# A nanobody against a Polynucleobacter STAS domain

A lysine stands out among the valines, leucine and tyrosine of a helical patch on the target, a STAS domain-containing protein from Polynucleobacter. The binder is a nanobody (VHH) modelled against this patch and the target's nearby C-terminal tail.

Target sequence: MPYTLPSTLTQQNALAVEADGLRDLAKLERVDCAALSDFDSSALAVLIAWQKKLRQVQRELILVSPPPKLCVLAQVYGVAELLGTPAA

Starting nanobody: QVQLQESGGGLVQPGGSLRLSCAASGRTSSNDYFSWFRQAPGKEREFVATADYDVSSIFYADSVQGRFTVSRDNAKNTVYLQMNSLKPEDTAVYYCAIIEVLSSTSLRKYWGQGTQVTVSS

Predicted starting complex, target first:
């Protein structure tokens, strides 16, 4: 069963979302991003934190349907490879 | 393809302001993202700002947040970077870039040739 991201992921709720995802690392091997529409760079910070925790236990973060804006943001911050989003 | 022409660089004193322009010609799309990067001597090129096509959603690097602003002149198909409260550490060659979203799994990036900004007393 995937972890479903909320439609809003900003500085105001990033810590709560990060902690919520860490409650069940198995769900983070399939993160459904389809609803995500309102976000800032805090969304990247959450995903990075999840990927680091997952790799500590030999697992990988997999993003499903990441919105184009998130992929571009990952690209310009240099974390596209880390997060598995498209890179230019 | 897409061609990018930056302009507006120059010499300015600390605390001053400068406005850079990036004119895009050739094929452009509402799915393109406009980005500004900069490269100081001896350093790697670093992210400054990125915006969607309409400049309705803008992300800034922490080092420039609150001092730099992106805007667009629809009539000229030109994106601007307004740089206020300039510091010596803002000295760099500034590059305009377009990140083209080709599909859900593919991006392409185009670079301009750069414009020099020097902040010095």
């Amino acid at each position: 069963m995937p972890y479903t991201l909320p439609s809003t992921l900003t500085q105001q709720n990033a810590l709560a979302v990060e902690a919520d995802g860490l409650r069940d690392l198995a769900k983070l091997e399939r993160v459904d991003c389809a609803a995500l529409s309102d976000f800032d760079s805090s969304a990247l910070a959450v995903l990075i934190a999840w990927q680091k925790k997952l790799r500590q236990v030999q697992r990988e973060l997999i993003l499903v349907s990441p919105p184009p804006k998130l992929c571009v943001l990952a690209q310009v911050y240099g974390v596209a490879e880390l997060l598995g989003t498209p890179a230019a | 393809q897409v061609q990018l022409q930056e302009s507006g660089g120059g010499l300015v004193q600390p605390g001053g302001s400068l406005r850079l322009s990036c004119a895009a010609s050739g094929r452009t799309s509402s799915n393109d993202y406009f980005s500004w990067f900069r490269q100081a001597p001896g350093k790697e090129r670093e992210f400054v700002a990125t915006a969607d096509y309409d400049v309705s959603s803008i992300f800034y690097a922490d080092s420039v947040q609150g001092r730099f602003t992106v805007s667009r002149d629809n009539a000229k198909n030109t994106v601007y970077l307004q740089m206020n409260s300039l510091k010596p550490e803002d000295t760099a060659v500034y590059y305009c870039a377009i990140i083209e979203v080709l599909s859900s799994t593919s991006l392409r990036k185009y670079w301009g040739q750069g414009t020099q900004v020097t902040v010095s007393s």

All structures and binding changes here are computed from predicted interfaces, not measured. Numbering is sequential along each chain, not an antibody scheme, and residues belong to the binder unless marked as the target's.

At the start, Y33 lies against target K69 and V72, S57 hydrogen-bonds to that lysine, and F59 covers target F39, D40, K69 and L73. Framework residues F37 and F47 meet target V76. In CDR3, I99 rests on target V72, V101 on target P68, and L107 on target Q75, P86 and A88. Each design is built on and compared with the template, the best design so far.

## CDR3 and the target's tail

Is Y53W/V101L/S104P/T105S an improvement over the template?

Prediction: No, it is a large step backward. In the template, V101 sits on target P68, S104 and T105 graze target P86, and Y53 has no stable partner. The new design cannot be placed reliably on the target, so contacts cannot show which edit is responsible.

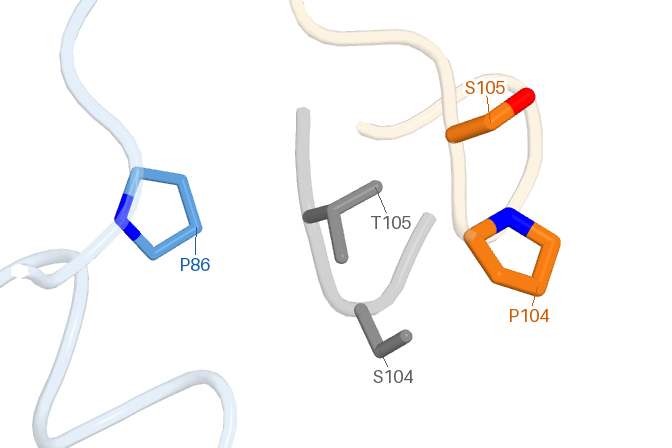
S104P and T105S overlaid on the template's pose near target P86, with old side chains gray, new ones orange and target residues blue. Dashes in these pictures mark polar contacts in a single prediction; a bond that most other predictions lack is treated as absent in the text.

In which direction does the modelled affinity move with D54S/S106G/K109T?

Prediction: Upward. K109 only brushes target Q75 and A88, whereas T109 hydrogen-bonds to both, including a backbone-to-backbone link with the alanine. L107 shifts from target P86 and A88 onto target C71 and V72, while contacts at positions 54 and 106 are unchanged. The shorter threonine may let the loop settle closer, though no edit is isolated. This design becomes the template.

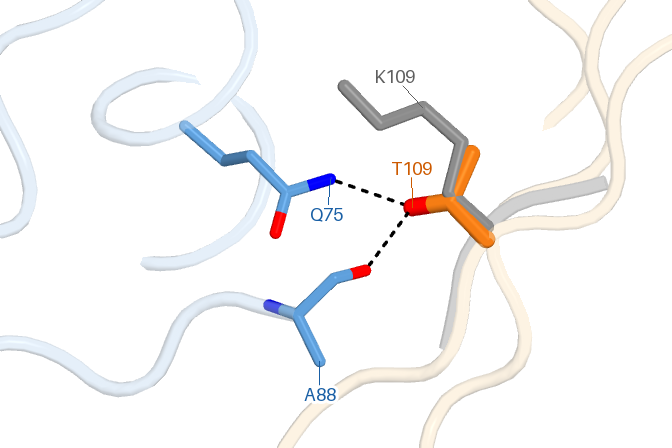
K109T beside target Q75 and A88.

## The loops around the target helix

Is S35P/S57N/F59W/I99Y an upgrade?

Prediction: No, a steep downgrade. The edits replace the serine bonded to target K69, enlarge the side chains lying on target L73 and V72, and put proline near target V76. Crowding or backbone strain is plausible, but no dependable bound structure emerges to confirm either.

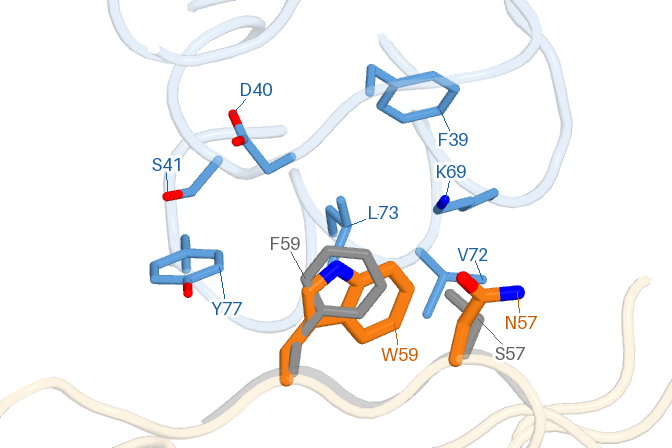
F59W and S57N overlaid on the template's pose near target D40, K69 and L73.

Does T50I/F59L/G106I/L107F hurt predicted binding?

Prediction: Yes, badly. Beforehand, T50 rests on target V76, F59 on target D40, K69 and L73, and L107 on target C71, V72 and Q75. Afterward, the binder's placement is uncertain. Added bulk at positions 106 and 107 may not fit between the target's helix and tail.

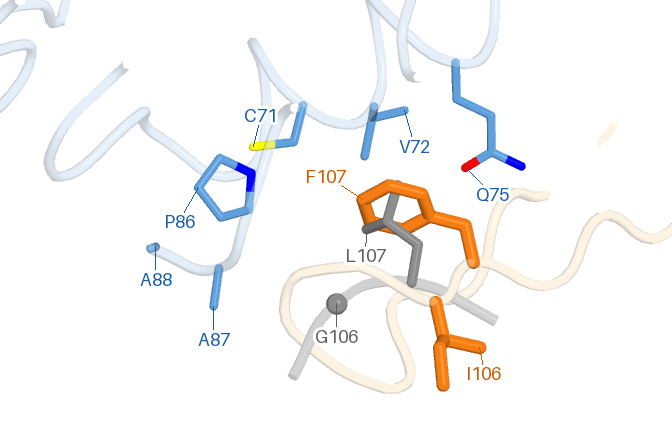
L107F and G106I near target C71, V72, Q75 and P86.

Is L107F/R108I expected to leave binding better or worse?

Prediction: Much worse. The new contacts cannot be determined. Since R108 only skims target A88 while L107 nestles against the helix, the rigid phenyl ring is the likelier problem, although losing arginine's charge could also matter.

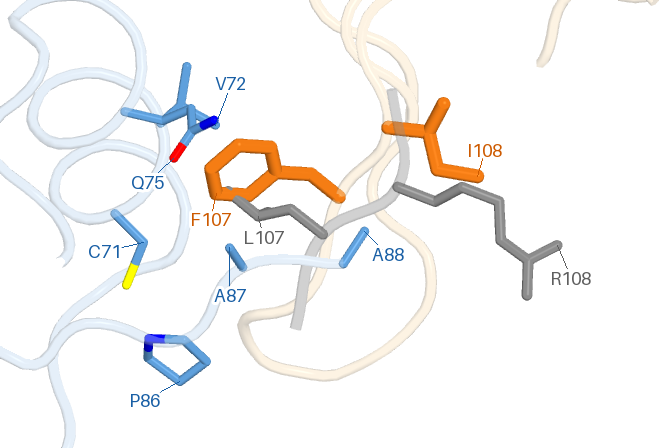
L107F and R108I near target C71, V72, Q75 and A88.

How does S57H/F59Y/L107Y compute: better binder, worse binder or equivalent?

Prediction: A far worse binder. Histidine replaces the serine bonded to target K69, and tyrosines bring hydroxyls toward target L73 and V72. Burying polar groups against these nonpolar residues could be costly, but there is no trustworthy complex to inspect.

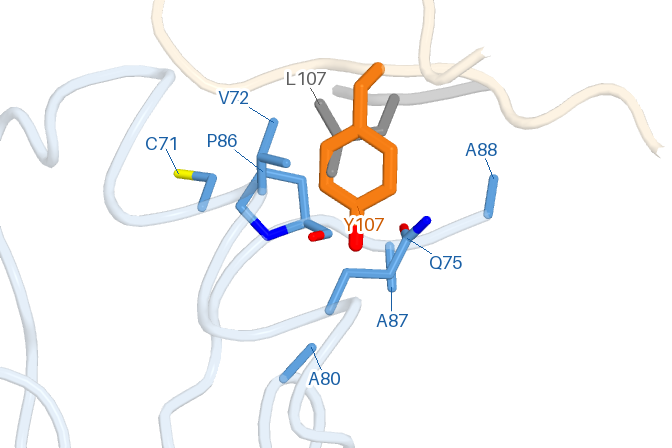
L107Y overlaid on the template's pose near target C71, V72 and Q75.

Does I99D/T109L improve on the template?

Prediction: No, it falls far behind. Aspartate puts a charge where I99 meets nonpolar target V72, and leucine lacks the hydroxyl that T109 can offer target Q75. The design finds no convincing placement, and either change could contribute.

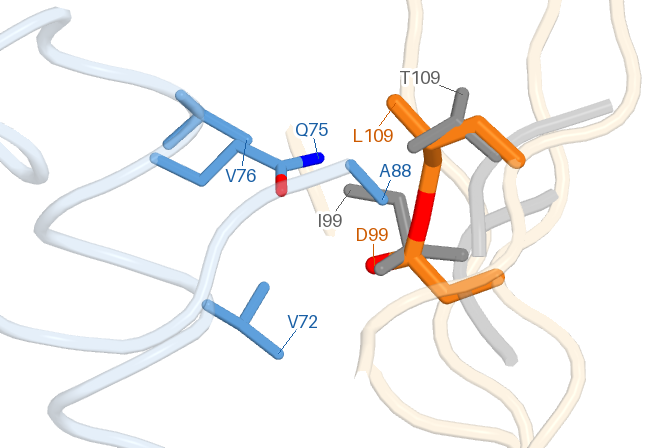
I99D and T109L overlaid on the template's pose near target V72, Q75 and A88.

Which way does computed affinity go with S57Q/I99V/L107F/R108K?

Prediction: Sharply downward. Glutamine lengthens the partner of target K69, valine shortens a partner of target V72, and lysine keeps the charge near target A88. The bound arrangement is unresolved, as in both earlier designs carrying L107F, which adds to the suspicion on that edit.

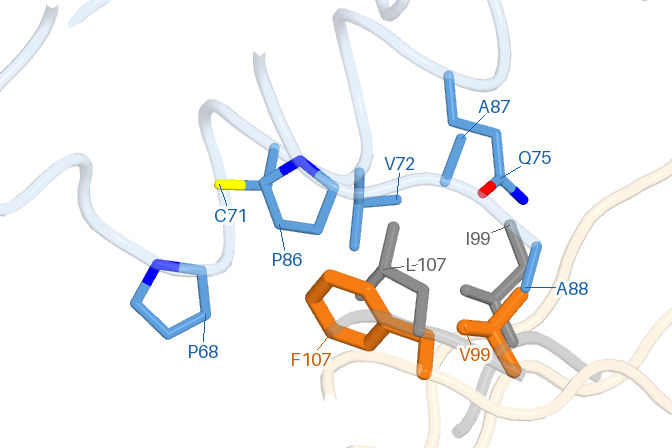
L107F and I99V overlaid on the template's pose near target C71, V72 and Q75.

Does Y33G/F59D/L107I count as an upgrade?

Prediction: No, a major downgrade. Both aromatic rings flanking target K69 disappear, and aspartate at position 59 may repel target D40. Isoleucine also alters the branching of the side chain against target C71 and V72. Without a reliable model of the complex, these effects cannot be separated.

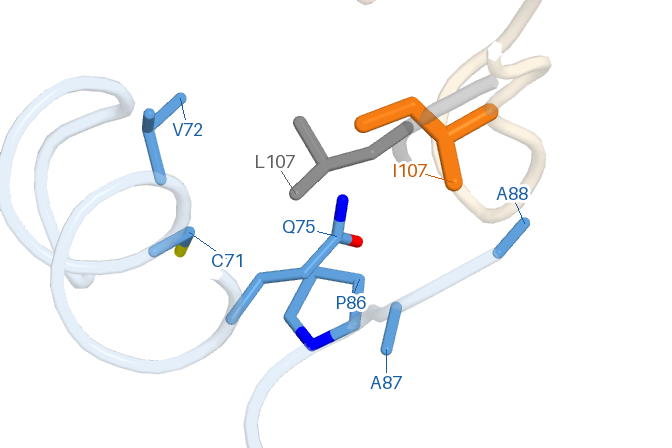
L107I overlaid on the template's pose near target C71, V72 and Q75.

Does T50I/S57Y/F59L harm modelled binding?

Prediction: Yes, it hurts. Y57 lies against target K69 and L73 but gives up serine's hydrogen bond. L59 leaves target D40, K69 and L73 for target Y77, and I50 only grazes target V76, where threonine sits snugly. The new packing apparently fails to repay these losses.

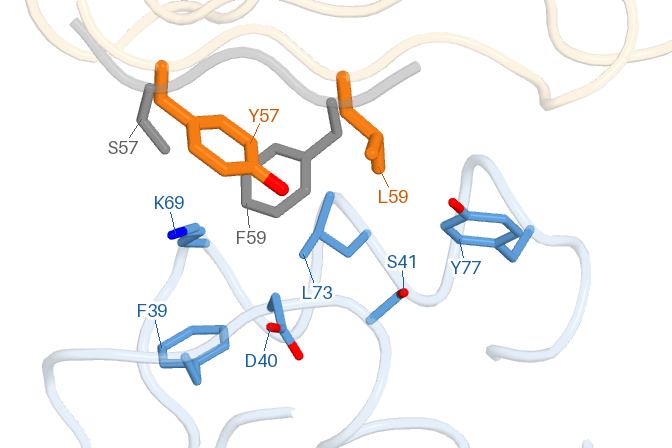
F59L and S57Y near target D40, K69, L73 and Y77.

## CDR1 and the periphery

Does S29L/Y33W/V55G/E100R leave predicted binding better or worse?

Prediction: Better. W33 keeps tyrosine's partners, target K69 and V72, and its broader ring may cover their hydrocarbon surfaces more fully. The other edited positions have no lasting target contact but could act indirectly. L107 regains target P86, while T109 loses a hydrogen bond to the backbone of target A88. These edits all enter the template.

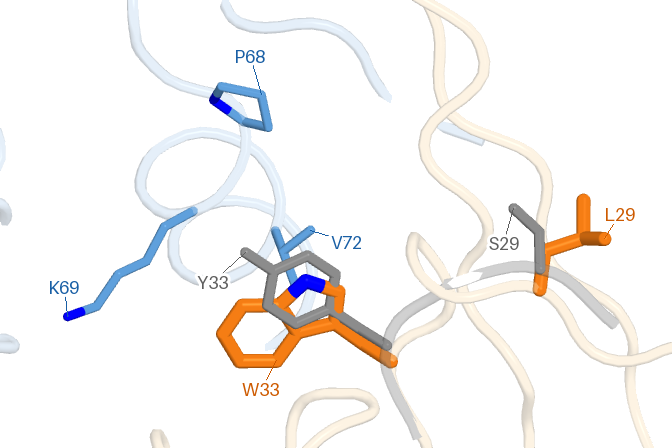
Y33W and S29L, shown with target P68, K69 and V72.

Is N31T/F34M/S104D modelled as a better, worse or equivalent binder?

Prediction: A better binder. None of these positions touches the target steadily before or after, so their contacts do not explain the gain. Elsewhere, the backbone of Y60 gains a hydrogen bond to target Y77 and L107 lets go of target P86, suggesting a small change in seating. This is the new template.

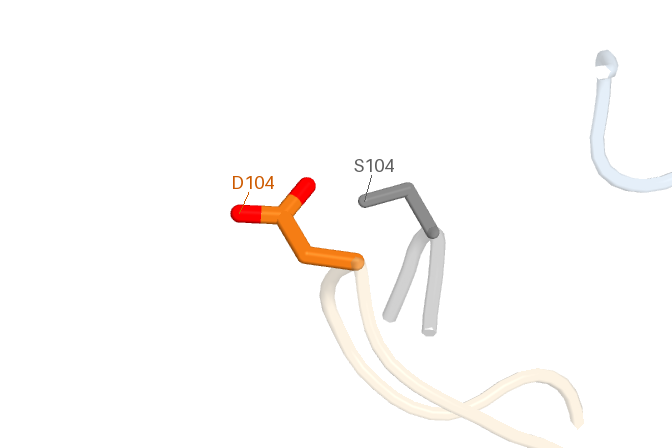
S104D, with no target residue close enough to be drawn.

## The CDR2 and CDR3 flanks

Is S57D/T109S an improvement over the template?

Prediction: Yes, an improvement. S57 by now only brushes target K69, whereas D57 presses against it and forms a salt bridge. S109 loses threonine's hydrogen bond to target Q75, and L107 recovers target P86. The charge pairing plausibly outweighs the lost bond, though the edits are not tested apart. Both are carried forward.

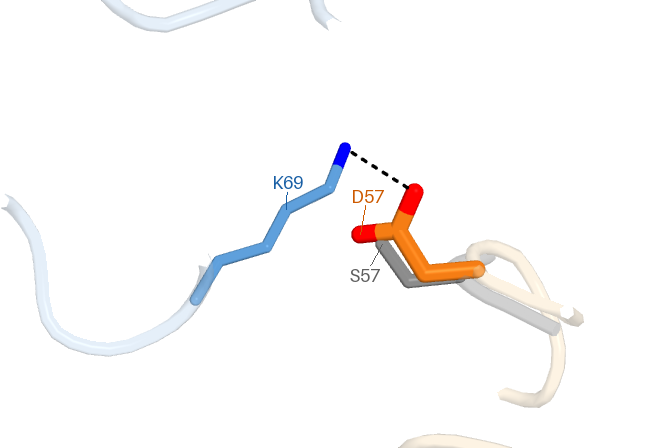
S57D beside target K69.

Where does expected affinity move with T50A/V101S/G106D?

Prediction: Far downward. S101 keeps only a glancing contact with target P68, whose nonpolar ring probably suits valine better. A50 loses a light touch on target V76. D106 still just skims target P86, but neighbouring L107 comes away from target C71 and V72, perhaps because the loop needs glycine's flexibility.

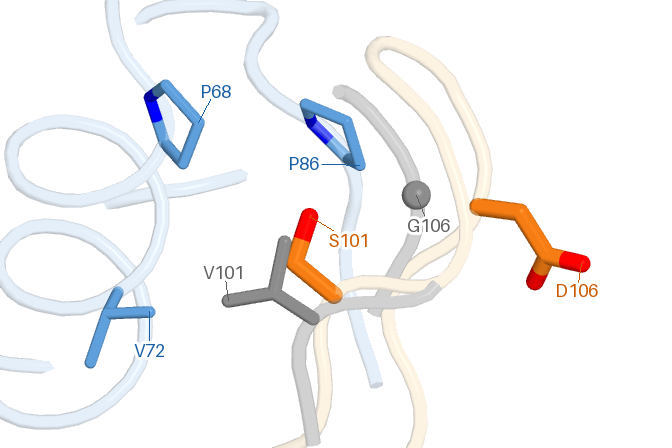
V101S and G106D near target P68, V72 and P86.

Is F59L/S103K an upgrade?

Prediction: No, a downgrade. L59 keeps target L73 but no longer reaches target D40 or K69. Position 103 stays clear of the target either way, so losing the broad ring is the likelier cause.

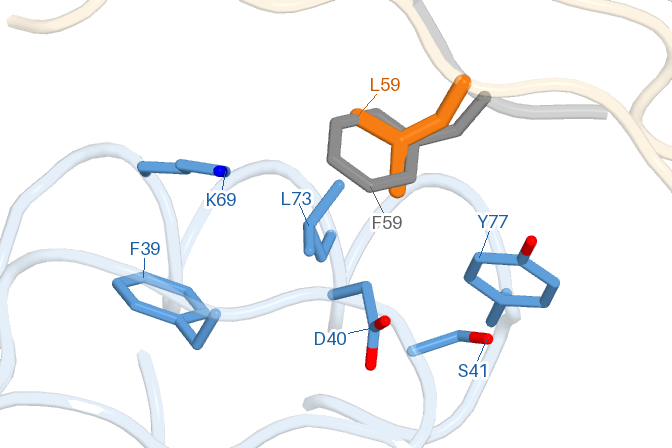
F59L near target D40, K69 and L73.

Does S35T/F59L/D104G/T105R hurt computed binding?

Prediction: Yes, it does. L59 again holds only target L73, and the backbone bond from Y60 to target Y77 disappears. T35 still grazes target V76, G104 has no stable partner, and R105 adds only faint contacts with target S65 and P66. These seem too little to offset the missing phenylalanine.

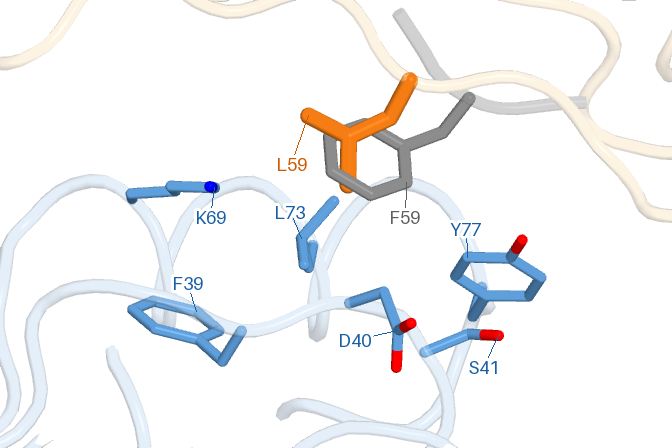
F59L shown with target D40, K69, L73 and Y77.

## The whole interface

The best design overall is the template produced by S57D/T109S, predicted to bind far better than the starting nanobody. Relative to the start, it carries S29L/N31T/Y33W/F34M/D54S/V55G/S57D/E100R/S104D/S106G/K109S.

Final nanobody: QVQLQESGGGLVQPGGSLRLSCAASGRTLSTDWMSWFRQAPGKEREFVATADYSGSDIFYADSVQGRFTVSRDNAKNTVYLQMNSLKPEDTAVYYCAIIRVLSDTGLRSYWGQGTQVTVSS

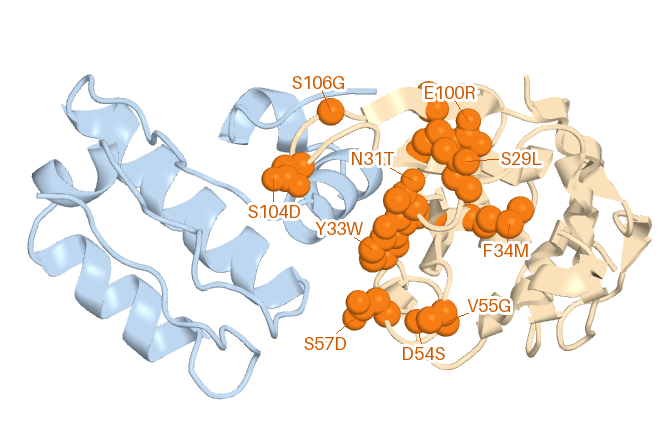
The final complex, with the target pale blue, the binder pale orange and side chains that differ from the start as orange spheres.

Because the edits come in groups, preferences at single positions are inferences. The predictions favor surrounding target K69 with aromatic rings and an opposite charge: tryptophan at 33, phenylalanine at 59 and aspartate at 57. They favor nonpolar cover along the helix, with F37 and F47 on target V76, I99 on target V72, V101 on target P68, and L107 on target C71, V72 and Q75. Near the tail, they favor glycine at 106 and a small hydroxyl-bearing residue at 109.

Every design that replaces F59, I99, V101 or L107 fares worse, even with a similar side chain. The predictions therefore favor keeping those shapes, and particularly avoiding leucine at 59, an aromatic ring at 107, and charged or polar side chains at 99 and 101.